The target is a cupredoxin-like protein from Actinomycetes.

Target sequence: MTTIRHLALGAATVAALALGGCGNAADSAAPAPQPASPAAAAAPSAAPQAPATKRIEITVAGGKVQGGLQRIEIPLGTPVTLVVTSDENDEVHLHGYDREAELTAGTPATIEFTADQPGVFELELHGSGTQLAKLEVR

Starting antibody Fv: VH: EVKLEESGGGLVQPGGSMKLSCVASGFTFSFAGMNWVRQSPEKGLEWVAEIKFGGAPGGTHYAESVKGRFTISRDDSKSSVYLQMNNLRPEDTGIYYCTRRRSKRFDYWGQGTLVTVSA VL: DIVLTQSPASLAVSLGQRATISCRASESVANEFDNELNWFQQKPGQPPKLLIYSASKLASGVPARFSGSGSGTDFSLNIHPMEEDDIAMYFCQQGLFPPYTFGGGTKLEIK

Computed backbone of the complex, before any changes:
């Protein structure tokens, strides 16, 4: 039960001054010194929309990935479910995120993680050495 | 930290027998392929035997020069791999390394144990 | 058996210069995805240490001044810049299928 998320929450927030109010009332009040007149209002803080979970299914038979090695693009911040099925016992390893899962022949192995680090990451089997996919997170 | 520790080497006469042991730690042993590689001044590095992980069919392989005389085995409950060497010959003399093969790489090696086969 | 032939057998290189070691396989060591050709460093009294795997990929903890290249039957290990710590024997090794085989080694020294 490992939680893998590092959805970075580095929101930058910039206050915008509302200038459209009552101009006459604003002119009649002596304003306090304006705190820094920032160059521009920040982009609005993004309302987080939960990204749809991306499901990636990989089947290994006879020591080979069915359908061949794939380079799979994943948007940064996407929750991902990797499902690997094989006809042999092995250990699935996601490089870079350092996730492992035991693979029992005929039983799907599942890795769940949030793709919060950009880059290209290899998914492979430790025992056999079979490369399963390259995940590109951007 | 990954460690591989060999033991069991020494001096033996031609025709004798010897069993090498290697104890592993720092990784999931049951999913690692384990190997013996020997080194001598005359032949350099020479792969000797492999035992695959997880009971896979066809799970042992041997160099031709040791087939029928050497047997590799493993005990996953003890994180150990063994090399039973029978009918030893002078050309079997060398340093025997236990090494892990994981993702098709010999990525960690023990310090080796010296086997000397001499009259 | 796949025979690996290294050249040169011995190489002396000045500090800071480039060392290049070649390995030729008697038959292709490529599989569907990669070349199963690895490079090892061995210092006196020590076991071999993995430097490069799959022809060009750097093993964990290995300095970036080591690099590998090549495909099929012809491969090279490059060390640039050469440092004193790099004085060692270097071996190529094929991992495609048993018997896994090693090159005869190259002794690398400071000129």
């Amino acid at each position: 039960m490992t939680t893998i998320r590092h959805l970075a929450l580095g929101a930058a927030t910039v206050a915008a001054l509302a200038l459209g109010g009552c101009g006459n009332a604003a002119d009649s009040a002596a304003p306090a010194p304006q705190p820094a007149s920032p160059a521009a209002a920040a982009a609005p803080s993004a309302a987080p929309q939960a990204p749809a979970t991306k499901r990636i299914e990989i089947t290994v038979a006879g020591g080979k990935v069915q359908g061949g090695l794939q380079r799979i693009e994943i948007p940064l911040g996407t929750p991902v479910t990797l499902v690997v099925t094989s006809d042999e016992n092995d250990e699935v390893h996601l490089h870079g995120y350092d996730r492992e899962a035991e693979l029992t022949a005929g039983t799907p192995a599942t890795i769940e993680f949030t793709a919060d680090q950009p880059g290209v990451f290899e998914l492979e089997l430790h025992g056999s050495g079979t490369q399963l996919a390259k995940l590109e997170v951007r | 930290e990954v460690k591989l520790e060999e033991s069991g080497g020494g001096l033996v006469q031609p025709g004798g027998s010897m069993k090498l042991s290697c104890v592993a730690s720092g990784f999931t042993f049951s999913f690692a392929g384990m190997n013996w590689v020997r080194q001598s001044p005359e032949k350099g590095l020479e792969w000797v035997a492999e035992i695959k992980f997880g009971g896979a069919p066809g799970g042992t392989h041997y160099a031709e020069s040791v087939k029928g005389r050497f047997t590799i085995s493993r005990d996953d409950s003890k994180s150990s791999v063994y090399l039973q060497m029978n009918n030893l010959r002078p050309e079997d003399t060398g340093i025997y390394y236990c090494t892990r093969r994981r993702s098709k790489r010999f990525d960690y090696w023990g310090q080796g144990t010296l086997v000397t086969v001499s009259a | 058996d796949i025979v690996l032939t290294q050249s040169p057998a011995s190489l002396a290189v000045s500090l800071g210069q480039r060392a290049t070691i070649s390995c030729r396989a008697s038959e292709s060591v490529a599989n569907e995805f990669d070349n199963e050709l690895n490079w090892f460093q061995q210092k006196p009294g020590q076991p071999p240490k993995l430097l490069i795997y799959s022809a060009s990929k750097l093993a964990s903890g290995v300095p970036a001044r080591f690099s590998g290249s090549g495909s099929g039957t012809d491969f090279s290990l490059n060390i640039h810049p050469m440092e004193e710590d790099d004085i060692a024997m270097y071996f190529c090794q094929q991992g495609l299928f048993p018997p896994y085989t090693f090159g005869g080694g190259t002794k690398l020294e400071i000129k």

All structures and outcomes here are computational predictions about the binding interface, not measurements.

The first step is heavy-chain F31→E/K104→Y, numbering each chain sequentially. F31, in CDR-H1, rests against the target's D90, E91 and E102, while K104, in CDR-H3, lies against the target's G129. The variant is expected to be a weaker binder, so the starting antibody remains the working design. Its position on the target is too uncertain to read contacts from, though a glutamate could well be repelled by such acidic neighbors.

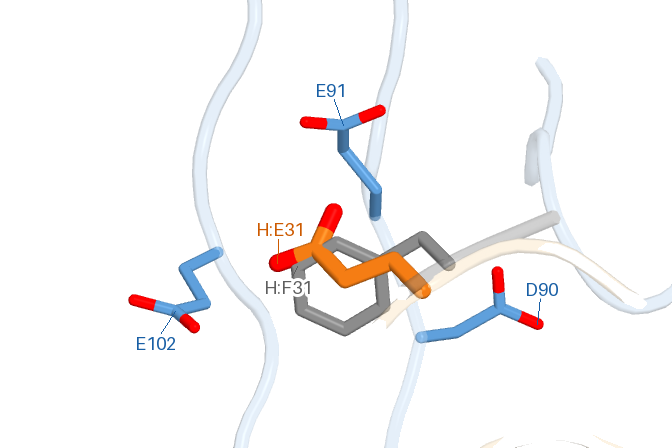
Heavy-chain F31→E laid onto the earlier pose, with the old side chain gray, the new one orange, and target D90, E91 and E102 blue. Each close-up shows one of several predicted models, with close polar atoms joined by dashes; the description keeps to bonds found in a majority of the models.

Next come two charge reversals, heavy-chain R102→E and light-chain D34→R. R102 forms a salt bridge with target E100 and both touches and hydrogen-bonds to target H126. D34, in CDR-L1, hydrogen-bonds to target Q131. Together the changes are predicted to destabilize the complex and are dropped. No reliable placement emerges, but putting a negative charge opposite E100 is a plausible cost.

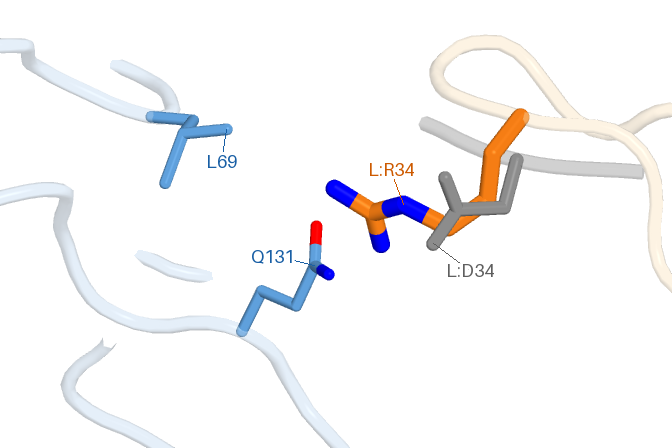
Light-chain D34→R overlaid on the earlier pose, beside target L69 and Q131.

Heavy-chain F31→N/S103→T alters the ring on the acidic patch and a CDR-H3 serine that hydrogen-bonds to target E124 and, backbone to backbone, to target H126. A weaker binder is expected, and neither change stays. The new contacts are uncertain. Asparagine may cover the patch poorly, or threonine's extra methyl group may crowd the backbone pairing.

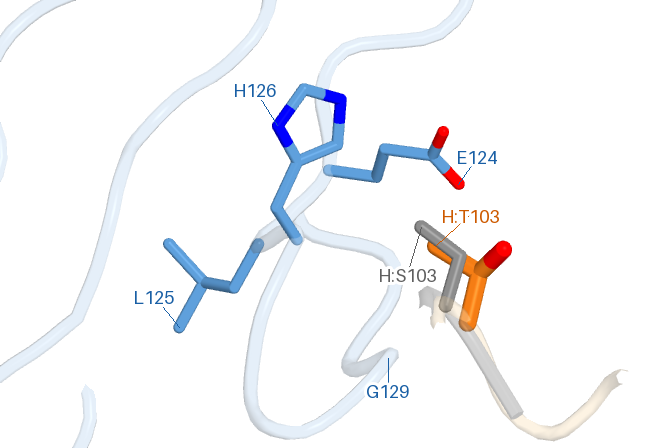
Heavy-chain S103→T overlaid on the earlier pose, with target E124, L125, H126 and G129.

Heavy-chain F31→A/K104→T shortens the side chains that meet the target's acidic patch and G129. This is predicted to destabilize the complex, so the working design stands. The variant cannot be placed with confidence, and lost contact surface is only a possible explanation.

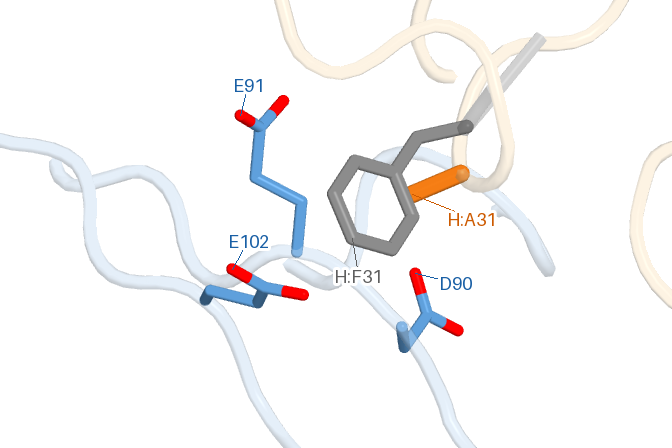
Heavy-chain F31→A beside target D90, E91 and E102.

The same two contact sites receive small polar residues in heavy-chain F31→T/K104→N. The result is expected to be a weaker binder and is set aside. Its geometry is also unresolved, and since both positions change together, neither can be singled out.

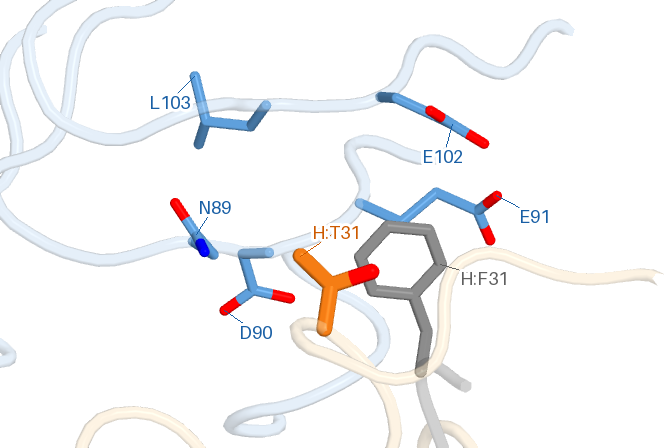
Heavy-chain F31→T with target N89, D90, E91, E102 and L103.

The next step pairs heavy-chain R105→N with light-chain F33→Y. R105 only grazes target E124, and F33 leans on target L69. The pair is predicted to destabilize the complex and is discarded. No dependable structure shows why, though removing a positive charge near an acidic surface could matter even when direct contact is slight.

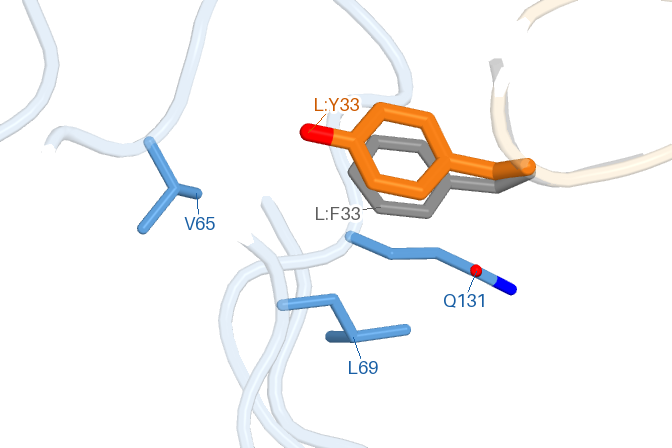
Light-chain F33→Y overlaid on the earlier pose, near target V65, L69 and Q131.

Heavy-chain R102→T/K104→L replaces the arginine that holds target E100 and H126, along with the lysine beside target G129. The prediction is a weaker binder, which is not kept. Its contacts are unclear, but threonine cannot make the arginine's salt bridge, a loss it shares with the glutamate tried there.

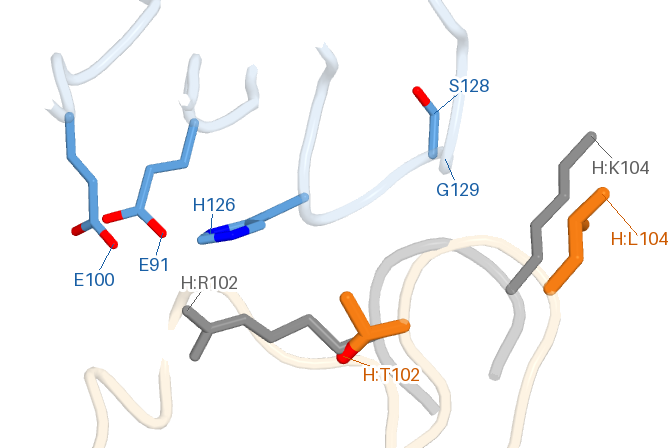
Heavy-chain R102→T/K104→L overlaid on the earlier pose, with target E91, E100, H126, S128 and G129.

Heavy-chain F31→L/F53→L/S103→N spans all three heavy-chain CDRs. F31 covers the acidic patch, F53 in CDR-H2 touches target D90, G127 and S128, and S103 bonds to target E124 and H126. The combination is predicted to destabilize the complex and is left behind. Without a trustworthy pose, the cost cannot be assigned to the smaller leucines or the larger asparagine.

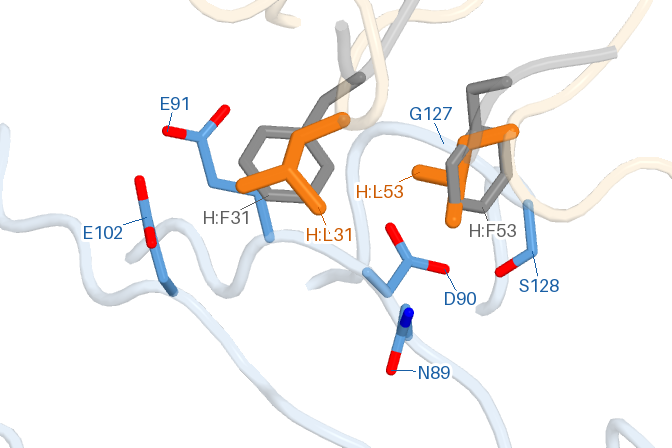
Heavy-chain F31→L/F53→L with target N89, D90, E91, E102, G127 and S128.

In CDR-L1, light-chain E32→H/F33→I changes a glutamate with no lasting target contact and the ring against target L69. This variant is expected to be a weaker binder, so the starting sequence stays. Its placement is doubtful, though branched isoleucine may fit the surface less well than a flat ring.

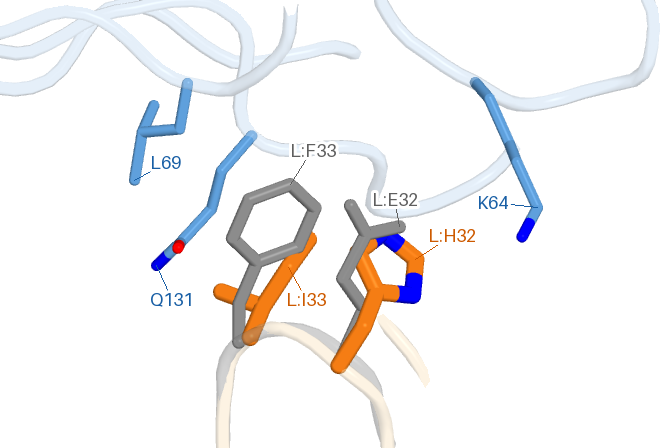
Light-chain E32→H/F33→I overlaid on the earlier pose, near target K64, L69 and Q131.

Heavy-chain S103→G comes with light-chain D34→N, removing the hydroxyl that bonds to target E124 and neutralizing the aspartate that bonds to target Q131. The pair is predicted to stabilize the complex and becomes the working design. G103 keeps the backbone bond to H126, N34 now hydrogen-bonds to target E122, and heavy-chain R101 gains a hydrogen bond to the backbone of target G127. Glycine may let CDR-H3 settle more comfortably, and an amide should suit E122 better than an acid does, but their contributions cannot be separated.

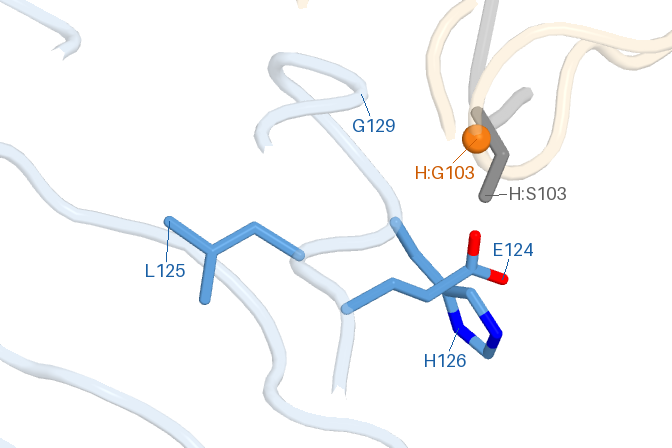
Heavy-chain S103→G with target E124, L125, H126 and G129.

On that background, heavy-chain G103→R and light-chain K57→Y replace the glycine paired with target H126 and the CDR-L2 lysine that forms a salt bridge with target E122. A much weaker binder is expected, and both changes are rejected. The pose is unreliable, but tyrosine cannot keep the salt bridge, and arginine may be too bulky where the backbones meet.

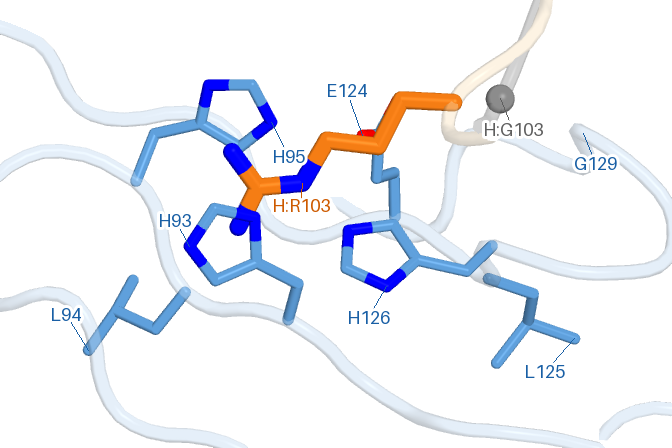
Heavy-chain G103→R overlaid on the earlier pose, among target residues including H93, H95, E124 and H126.

Heavy-chain S30→K/F31→L/F53→L follows. S30 has no consistent partner, F31 lies on the acidic patch, and F53 now touches target N89, D90 and G127. The variant is expected to be a stronger binder, and all three changes carry forward. K30 makes a salt bridge with target E102, L31 still covers E91 and E102, and L53 keeps the ring's partners. The new charge pair is a likely contributor, although it is not tested alone. Both leucines also appeared in the rejected step containing S103→N, which suggests that the asparagine or the surrounding sequence was the trouble there.

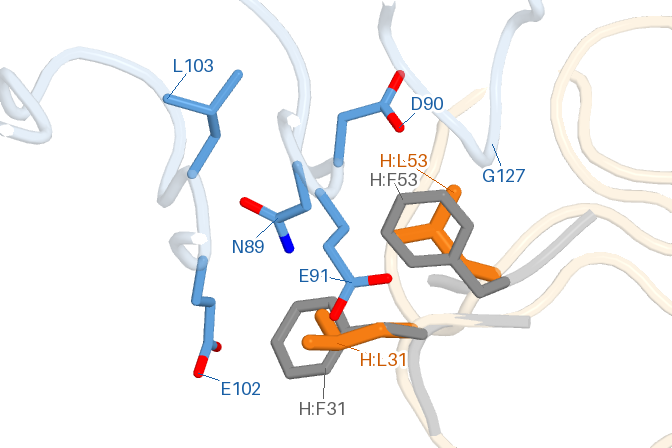
Heavy-chain F31→L/F53→L beside target N89, D90, E91, E102, L103 and G127.

Heavy-chain A56→R/K104→R puts arginine at a CDR-H2 position with no regular target contact and at the lysine against target G129. Predicted stability is about the same, so the working design is unchanged. R56 forms salt bridges with target E88 and D90 and a hydrogen bond to the backbone of target N89, while R104 bonds to the G129 backbone. These added contacts do not explain the flat result. Perhaps the cost of immobilizing and desolvating long side chains cancels them.

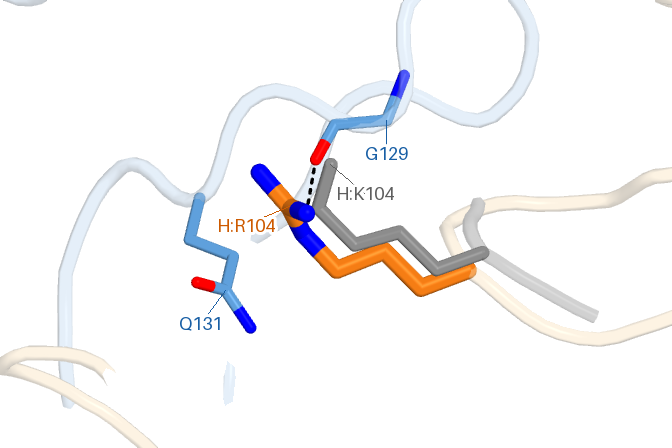
Heavy-chain K104→R with target G129 and Q131.

Heavy-chain K104→R is then combined with light-chain E36→F, whose original glutamate hydrogen-bonds to target Q131. This step is predicted to destabilize the complex and is not adopted. R104 touches target G129 and bonds to its backbone, while F36 merely rests against Q131. Since R104 also featured in a neutral step, the lost hydrogen bond to Q131 is the likelier cause.

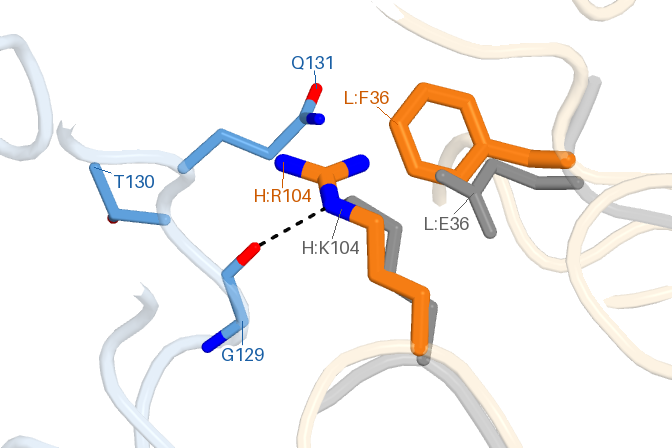
Heavy-chain K104→R and light-chain E36→F with target G129, T130 and Q131.

Heavy-chain G33→P and light-chain Y53→S change a CDR-H1 glycine with no persistent contact and a framework tyrosine that just brushes target H95. The expected result is a stronger binder, and both are kept. P33 nestles against target G127, while S53 has no stable partner on the target. Proline may add contact surface and stiffen its loop, though removing the tyrosine could also contribute.

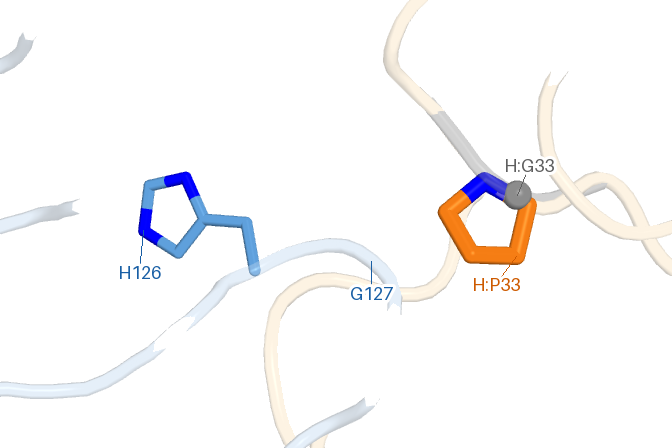
Heavy-chain G33→P beside target H126 and G127.

That design is the best overall and is expected to be a much stronger binder than the start, with a confidently predicted interface. It carries heavy-chain S30→K/F31→L/G33→P/F53→L/S103→G and light-chain D34→N/Y53→S.

Final sequence: VH: EVKLEESGGGLVQPGGSMKLSCVASGFTFKLAPMNWVRQSPEKGLEWVAEIKLGGAPGGTHYAESVKGRFTISRDDSKSSVYLQMNNLRPEDTGIYYCTRRRGKRFDYWGQGTLVTVSA VL: DIVLTQSPASLAVSLGQRATISCRASESVANEFNNELNWFQQKPGQPPKLLISSASKLASGVPARFSGSGSGTDFSLNIHPMEEDDIAMYFCQQGLFPPYTFGGGTKLEIK

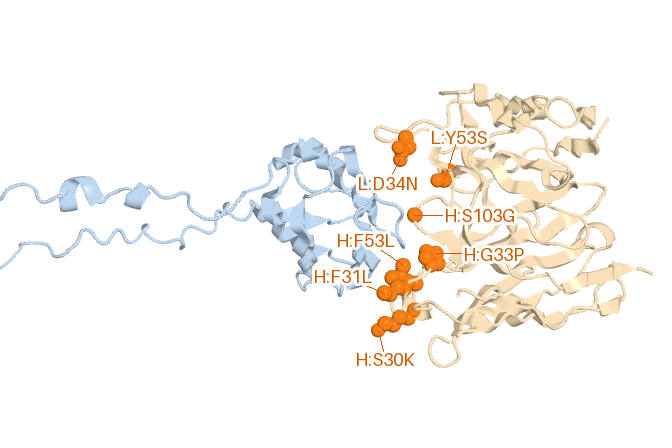
The whole final complex, with the target pale blue, the antibody pale orange, and side chains that differ from the start as orange spheres.

Against this target, the predictions favor positive charges placed opposite particular glutamates. Heavy-chain K30, R102 and R105 pair with target E102, E100 and E124, respectively, and light-chain K57 pairs with target E122, which also accepts a hydrogen bond from the neutral light-chain N34. Around target H126 and G127, they favor a close fit: glycine at heavy-chain 103, hydrogen bonds from heavy-chain R101 and R102, and nonpolar contact from heavy-chain P33 and L53. Heavy-chain L31 covers target E91 and E102. On the light chain, polar N31 and E36 bond to target Q131, while the F33 ring lies across a target surface that includes L69, A133 and K134.

Because every step combines changes, the cautions are inferences. The predictions argue against acidic or small residues at heavy-chain 31, larger ones at heavy-chain 103, replacing light-chain F33, and giving up the salt bridges or the light-chain E36 hydrogen bond. Extra arginines can add contacts without improving predicted binding, so where a charge sits appears to matter more than how much charge is added.